Student: The target is the L,D-transpeptidase from Cutibacterium: MTGTVICASKNQRKLWMVQNGRILITLDARYGRPSMPTQEGVNTIYWKDKNHFSTSYGSPMPYSMFFYKGQAIHYSSGFARDGWNGSSHGCINIRNMSGLKWLWDHTPTGRKIIVFK

The starting binder is: QSDKPTPNTLNDTQFRALMDRLIAAMMLVDENPAGARRKLEALKAEFLGKLTASKQRQFAAAEKVLRKLIAEQEAENARTGRPNGQ

Computed backbone of the complex, before any changes:
Amino acid sequence: MTGTVICASKNQRKLWMVQNGRILITLDARYGRPSMPTQEGVNTIYWKDKNHFSTSYGSPMPYSMFFYKGQAIHYSSGFARDGWNGSSHGCINIRNMSGLKWLWDHTPTGRKIIVFK
Amino acid sequence: QSDKPTPNTLNDTQFRALMDRLIAAMMLVDENPAGARRKLEALKAEFLGKLTASKQRQFAAAEKVLRKLIAEQEAENARTGRPNGQ
């Protein structure tokens, strides 16, 4: 609870960075569909790849911050276009590029992330 | 003569490919944690000494994640009587 953590709520459709109980940023977030769910629980950001490209889905994943197997927080033009009229294959989609850039700049490898309903 | 002039360390493209292979090993864990462990060791042997300090820190973080996934799956397999793969 002390220190800095990324919190991600599937039900609130939000992602936050929280530091010592204070919210530093709130971002709209789109999660994986029920058949391909975003992993819940405590993990860490283990890899950052600013210009990642998903060969599995043939799409760019700008500002990828990986936290569980192939699941990452990243910018999604599909989310920016379609809103919650779509879903991911498990990644955490962000549609606010400037907010995501801020998050990227304040998220070292090792940052804790908690995904919950 | 020794080797031709080449960078001693992986460039960004090569490192991304390495990390993609490590993630593929993570995806194998549920089915075959023993195989995932062998893939990890092969990757480490192939790229030993070829990472910059920054990339080495990123690889070590990802390795720690993979080892945790493997240990968790092996514990689950022991609890349920499933083999760890080949």
């Amino acid at each position: 609870m002390t220190g800095t953590v990324i919190c991600a709520s599937k039900n609130q459709r939000k992602l936050w960075m929280v530091q010592n109980g204070r919210i530093l940023i709130t971002l709209d977030a789109r999660y994986g569909r029920p058949s391909m769910p975003t992993q819940e629980g405590v993990n860490t950001i283990y890899w950052k790849d600013k210009n990642h490209f998903s060969t599995s889905y043939g799409s760019p994943m700008p500002y990828s911050m990986f936290f569980y197997k192939g699941q990452a927080i990243h910018y999604s033009s599909g989310f920016a276009r379609d809103g919650w009229n779509g879903s991911s294959h498990g990644c955490i989609n962000i549609r606010n590029m400037s907010g995501l850039k801020w998050l990227w700049d304040h998220t070292p490898t090792g940052r804790k992330i908690i995904v919950f309903k | 003569q020794s080797d031709k002039p080449t960078p001693n360390t992986l460039n960004d493209t090569q490192f991304r490919a390495l990390m993609d292979r490590l993630i593929a090993a993570m995806m194998l864990v549920d089915e075959n944690p023993a195989g995932a462990r062998r893939k990890l060791e092969a990757l480490k042997a192939e790229f030993l000494g070829k990472l910059t300090a920054s990339k080495q820190r990123q690889f070590a973080a990802a390795e720690k994640v993979l080892r945790k996934l493997i240990a968790e799956q092996e514990a689950e397999n022991a609890r349920t009587g499933r083999p760890n793969g080949q």

Tutor: All structures and binding effects here are computed estimates, untested by experiment.

Student: In the binder's first helix, R16 lies against target W47 and forms a salt bridge with D49, while I23 contacts target W47 and F66. A61, in its third helix, grazes target Y46 and T109. Would R16→I/I23→A/A61→V be a gain or a loss for binding?

Tutor: A large predicted loss, so the starting binder remains our reference. No reliable bound structure emerges. Removing a charge pair and shrinking a hydrophobic contact could both contribute.

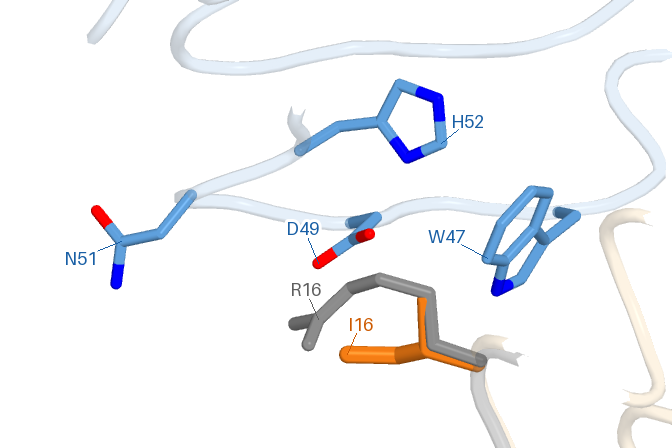
R16→I beside target W47 and D49, with the old side chain gray, the new one orange and target residues blue. The close-ups each come from a single predicted structure, whose polar contacts are dashed; the discussion ignores those that don't recur across predictions.

Student: Binder V65, in the third helix, touches target Y46; loop residues T6 and N84 make no lasting contact. Does T6→G/V65→M/N84→V make the binder stick better?

Tutor: Yes, predicted binding improves, and this mutant becomes the reference. M65 reaches target Y68 as well as Y46. Binder M19 gains target Y46 and I23 gains target K69 and G70, though binder D30 loses its salt bridge to K69. Methionine's reach probably helps, but no replacement is isolated.

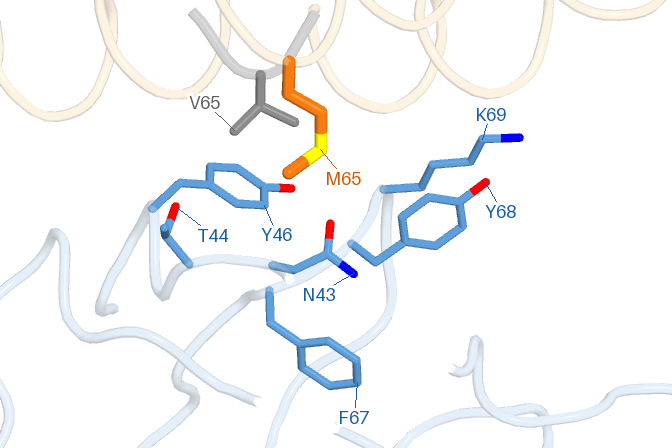
V65→M near target Y46 and Y68.

Student: Binder D20 skims target W47 and H52, and A62 rests on target Y46. Does D20→S/I23→V/A62→V/M65→R, which also alters those I23 and M65 contacts, bind less well than the reference?

Tutor: Yes, far less well in the prediction, with no dependable pose. Shortening I23 and putting charge at 65 may disrupt hydrophobic packing.

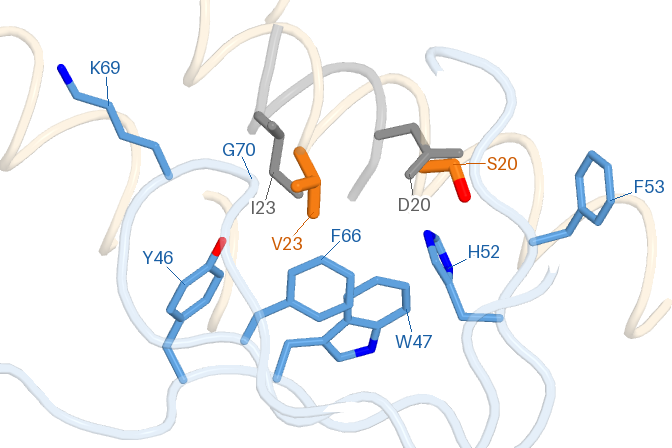
I23→V/D20→S near target W47, H52 and F66.

Student: Binder Q58 contacts target W47 and T109 and hydrogen-bonds to the K48 backbone; A61 now rests against target Y46. Would Q58→E/A61→D be a gain or a loss?

Tutor: A predicted loss. E58 hydrogen-bonds to target W47 instead, and D61 only brushes the surface. Glutamate lacks glutamine's hydrogen-bond donor, which may explain losing the backbone bond.

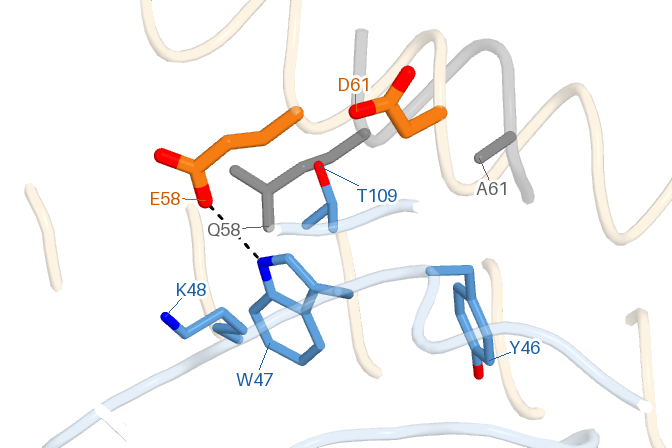
Q58→E/A61→D near target Y46, W47 and K48.

Student: Binder I23 nestles among target W47, F66, K69 and G70, D30 grazes K69, and A62 meets Y46. Does I23→Y/D30→N/A62→G improve binding?

Tutor: No, modelled binding is much worse, and the placement is uncertain. Tyrosine may fit poorly in isoleucine's space, and glycine may loosen the helix.

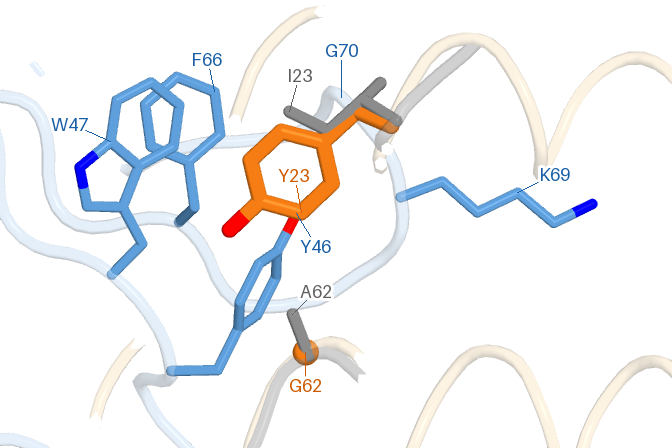
I23→Y/A62→G overlaid on the reference pose, near target Y46, W47 and F66.

Student: Binder R16 touches target W47 and H52 and pairs with D49; binder L69 contacts target Y68 and K69. With D30 and A62 changed too, does R16→M/D30→N/A62→V/L69→A bind less well?

Tutor: Yes, far less well by prediction. No trustworthy pose results, but methionine cannot keep the salt bridge, and alanine offers less packing surface than leucine.

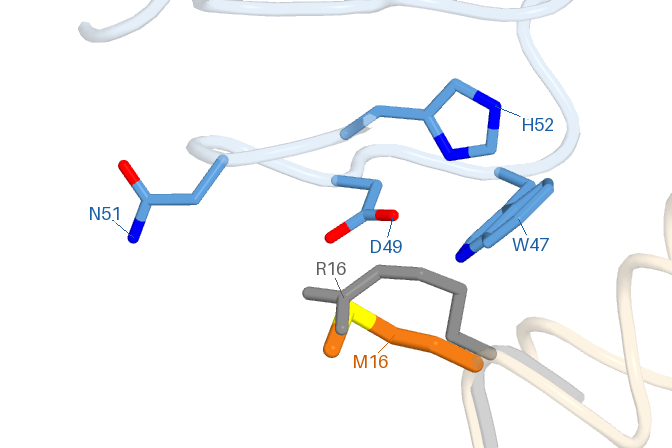
R16→M overlaid on the reference pose, near target W47, D49 and H52.

Student: Binder M26 lies against target Y46 and K69, while R16 and Q58 both touch target W47. Would R16→K/M26→Q/Q58→R be a gain or a loss?

Tutor: A large computed loss, without a convincing pose. Keeping a positive charge at 16 is apparently not enough, though any of the three could be responsible.

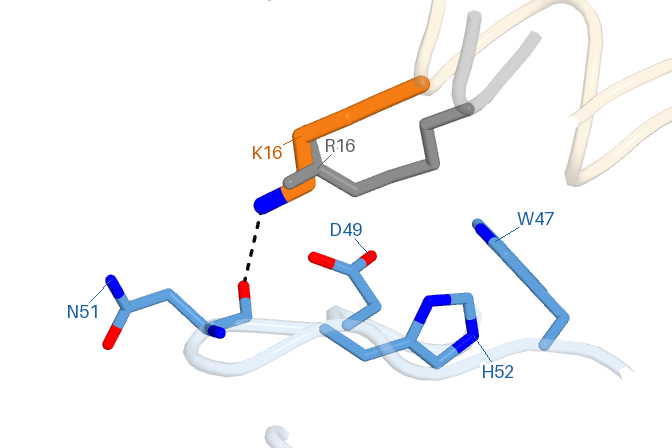
R16→K near target W47, D49 and H52.

Student: Binder D20 borders target W47, and I23 and Q58 press against it. Does D20→N/I23→T/Q58→P make the binder stick better?

Tutor: No, expected binding is much worse, and the contacts are unresolved. Threonine adds polarity at a hydrophobic site, and proline may distort the third helix.

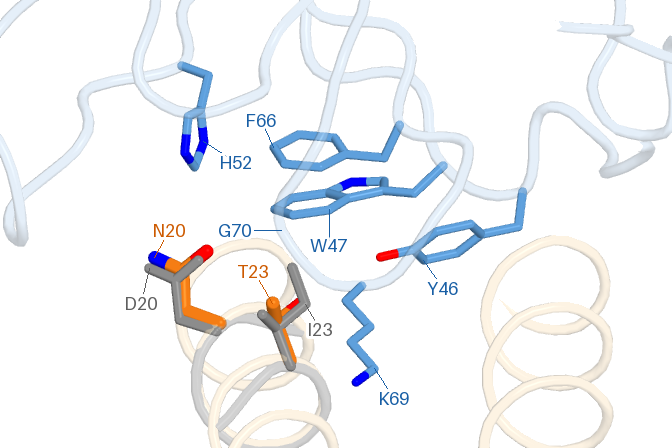
I23→T/D20→N overlaid on the reference pose, near target W47, H52 and F66.

Student: Binder R16 pairs with target D49, and D20 skims target H52. Does R16→E/D20→I bind less well than the reference?

Tutor: Yes, far less well in the model, which cannot place it reliably. Glutamate probably repels target D49, though the isoleucine may also matter.

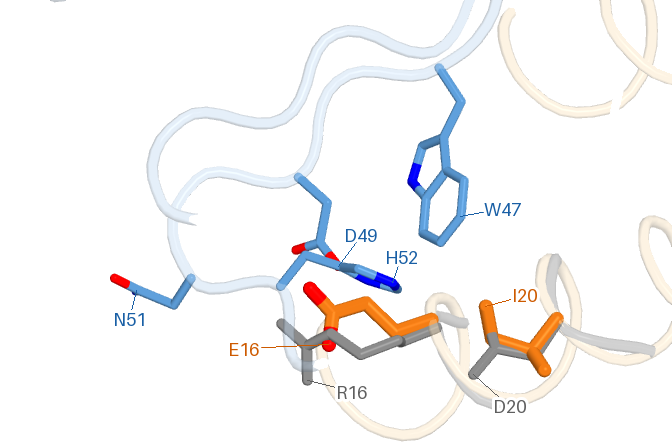
R16→E/D20→I overlaid on the reference pose, near target D49 and H52.

Student: Binder F15 grazes target W47, and Q58 bonds to the target's K48 backbone. Would F15→K/Q58→M be a gain or a loss?

Tutor: A large predicted loss, with no settled pose. Methionine cannot donate that hydrogen bond, and losing phenylalanine might disturb the binder's own packing.

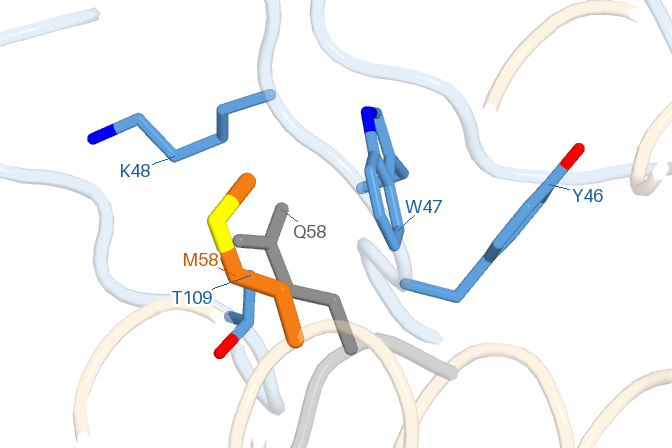
Q58→M near target W47, K48 and T109.

Student: Binder M27 leans on target K69, and A61 on target Y46. Does M27→D/A61→G improve binding?

Tutor: Yes, predicted binding improves, making this the reference. Both new residues barely reach those partners, so contacts do not explain the gain. Aspartate might favor the nearby lysine's charge.

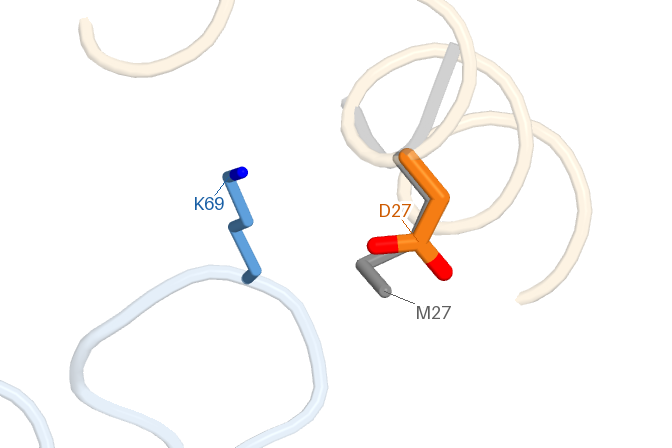
M27→D beside target K69.

Student: Binder D20 only skims target W47 and H52, while K4 and R82 in loops and A34 in the second helix lack steady contacts. Does K4→E/D20→E/A34→N/R82→K bind less well?

Tutor: No, it is predicted to bind better and becomes the reference. E20 now rests against target H52. Its extra methylene plausibly supplies the reach, though the other replacements may contribute.

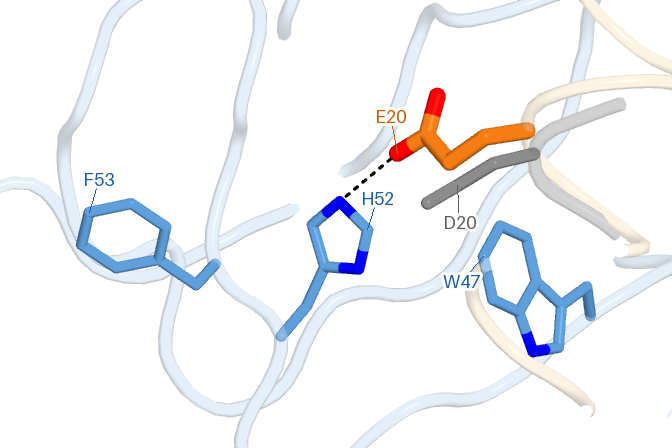
D20→E near target W47, H52 and F53.

Student: Binder R16, I23 and Q58 all contact target W47, and G61 grazes target Y46. Would R16→N/I23→W/Q58→H/G61→L be a gain or a loss?

Tutor: A large modelled loss. W23 adds hydrogen bonds to target Y46 and the K69 backbone, and L61 meets Y46. But N16 trades the salt bridge for a hydrogen bond, H58 lacks the backbone bond, and binder L69 loses its contacts. These losses seem to outweigh the additions.

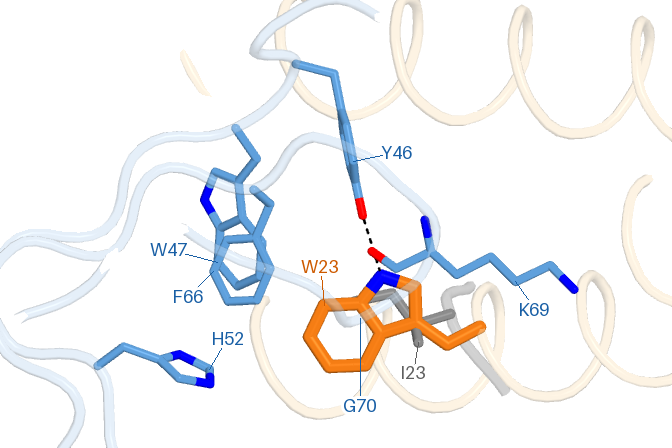
I23→W near target Y46, W47, F66 and K69.

Student: Binder I23 touches target W47 and F66, while M26 and M65 share target Y46. Does I23→Y/M26→I/M65→V make the binder stick better?

Tutor: No, computed binding is far worse, with no credible pose. Tyrosine may crowd its site, and the shorter, branched residues may lack methionine's reach.

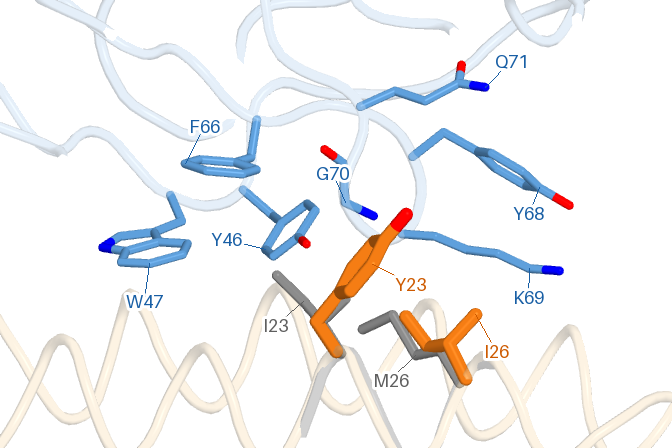
I23→Y/M26→I overlaid on the reference pose, near target Y46, F66 and K69.

Student: Binder A62 touches target Y46, and M65 spans target Y46 and Y68. Does A62→V/M65→Y bind less well?

Tutor: Yes, less well by prediction. V62 adds target W47; Y65 keeps Y46 and hydrogen-bonds to the target's K69 backbone but loses Y68. Binder R16, M19 and I23 lose some packing, suggesting that the added bulk shifts the first helix.

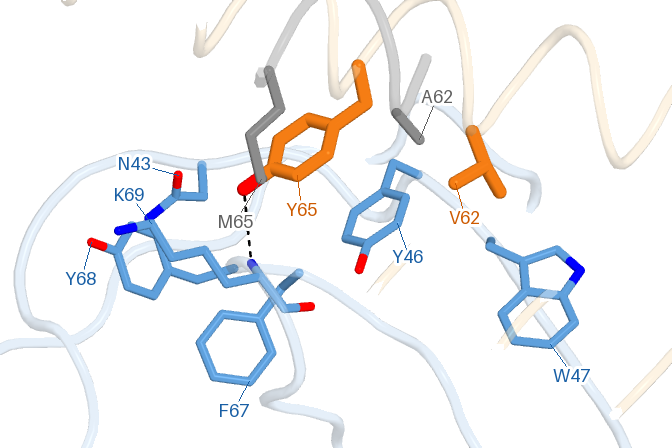
M65→Y/A62→V near target Y46, W47, Y68 and K69.

Student: Binder R16 pairs with target D49, while M65 and L69 share target Y68. Would R16→K/M65→V/L69→E be a gain or a loss?

Tutor: A large predicted loss. K16 keeps the salt bridge, and E69 forms one with target K69 and hydrogen-bonds to Y68. Yet K16 misses target H52 and V65 misses Y68, so the new polar bonds may not repay the lost packing.

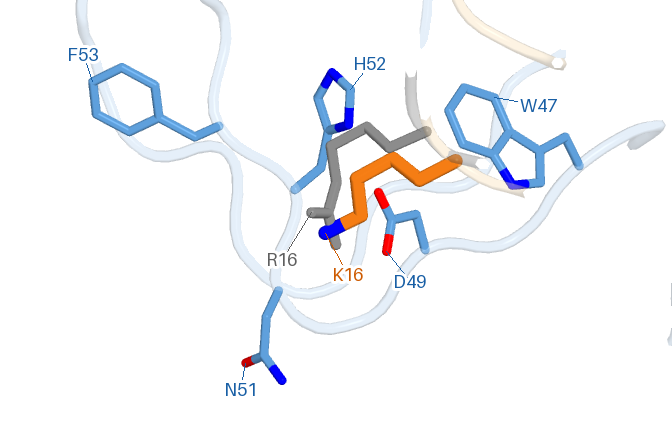
R16→K near target W47, D49 and H52.

Student: Binder F15 and G61 graze target W47 and Y46 respectively, E20 meets target H52, and L69 contacts target Y68 and K69. Does F15→L/E20→R/G61→A/L69→Y improve binding?

Tutor: No, expected binding is much worse. Y69 and A61 keep similar contacts, but L15 and R20 make no steady ones, and binder R16 loses target W47, D49 and H52. Repulsion between the arginines, one helical turn apart, is a possible cause.

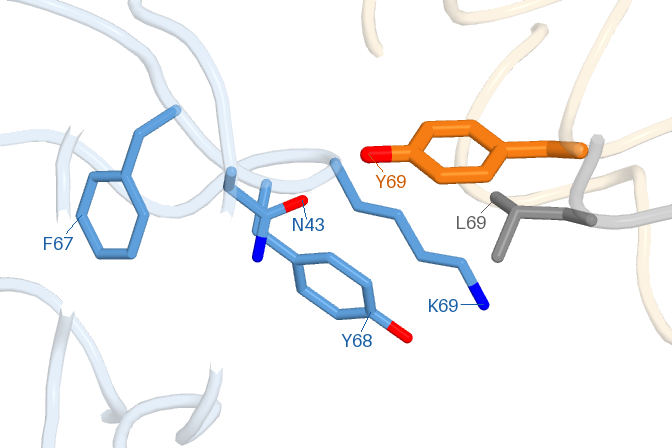
L69→Y near target Y68 and K69.

Student: Which design is best overall?

Tutor: The one combining T6→G/V65→M/N84→V, M27→D/A61→G and K4→E/D20→E/A34→N/R82→K, predicted to bind far better than the start: QSDEPGPNTLNDTQFRALMERLIAAMDLVDENPNGARRKLEALKAEFLGKLTASKQRQFAGAEKMLRKLIAEQEAENARTGKPVGQ

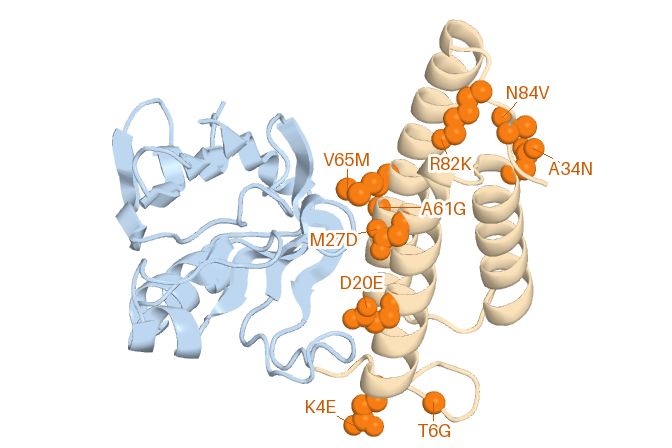
The final complex, with the target pale blue, the binder pale orange and side chains that differ from the start as orange spheres.

Student: What does this target want from a binder?

Tutor: The predictions favor hydrophobic coverage of target Y46, W47, F66 and Y68 by two binder helices: methionines at 19, 26 and 65, isoleucine at 23, a small alanine at 62 and leucine at 69. Around that patch, they favor binder R16 pairing with target D49, E20 reaching target H52, and Q58 bonding to the target's K48 backbone.

Because replacements come in groups, individual preferences are inferences. Still, the predictions argue against replacing binder R16 or Q58, resizing I23, enlarging A62, placing positive charge at 20, or trading snug packing for extra polar bonds.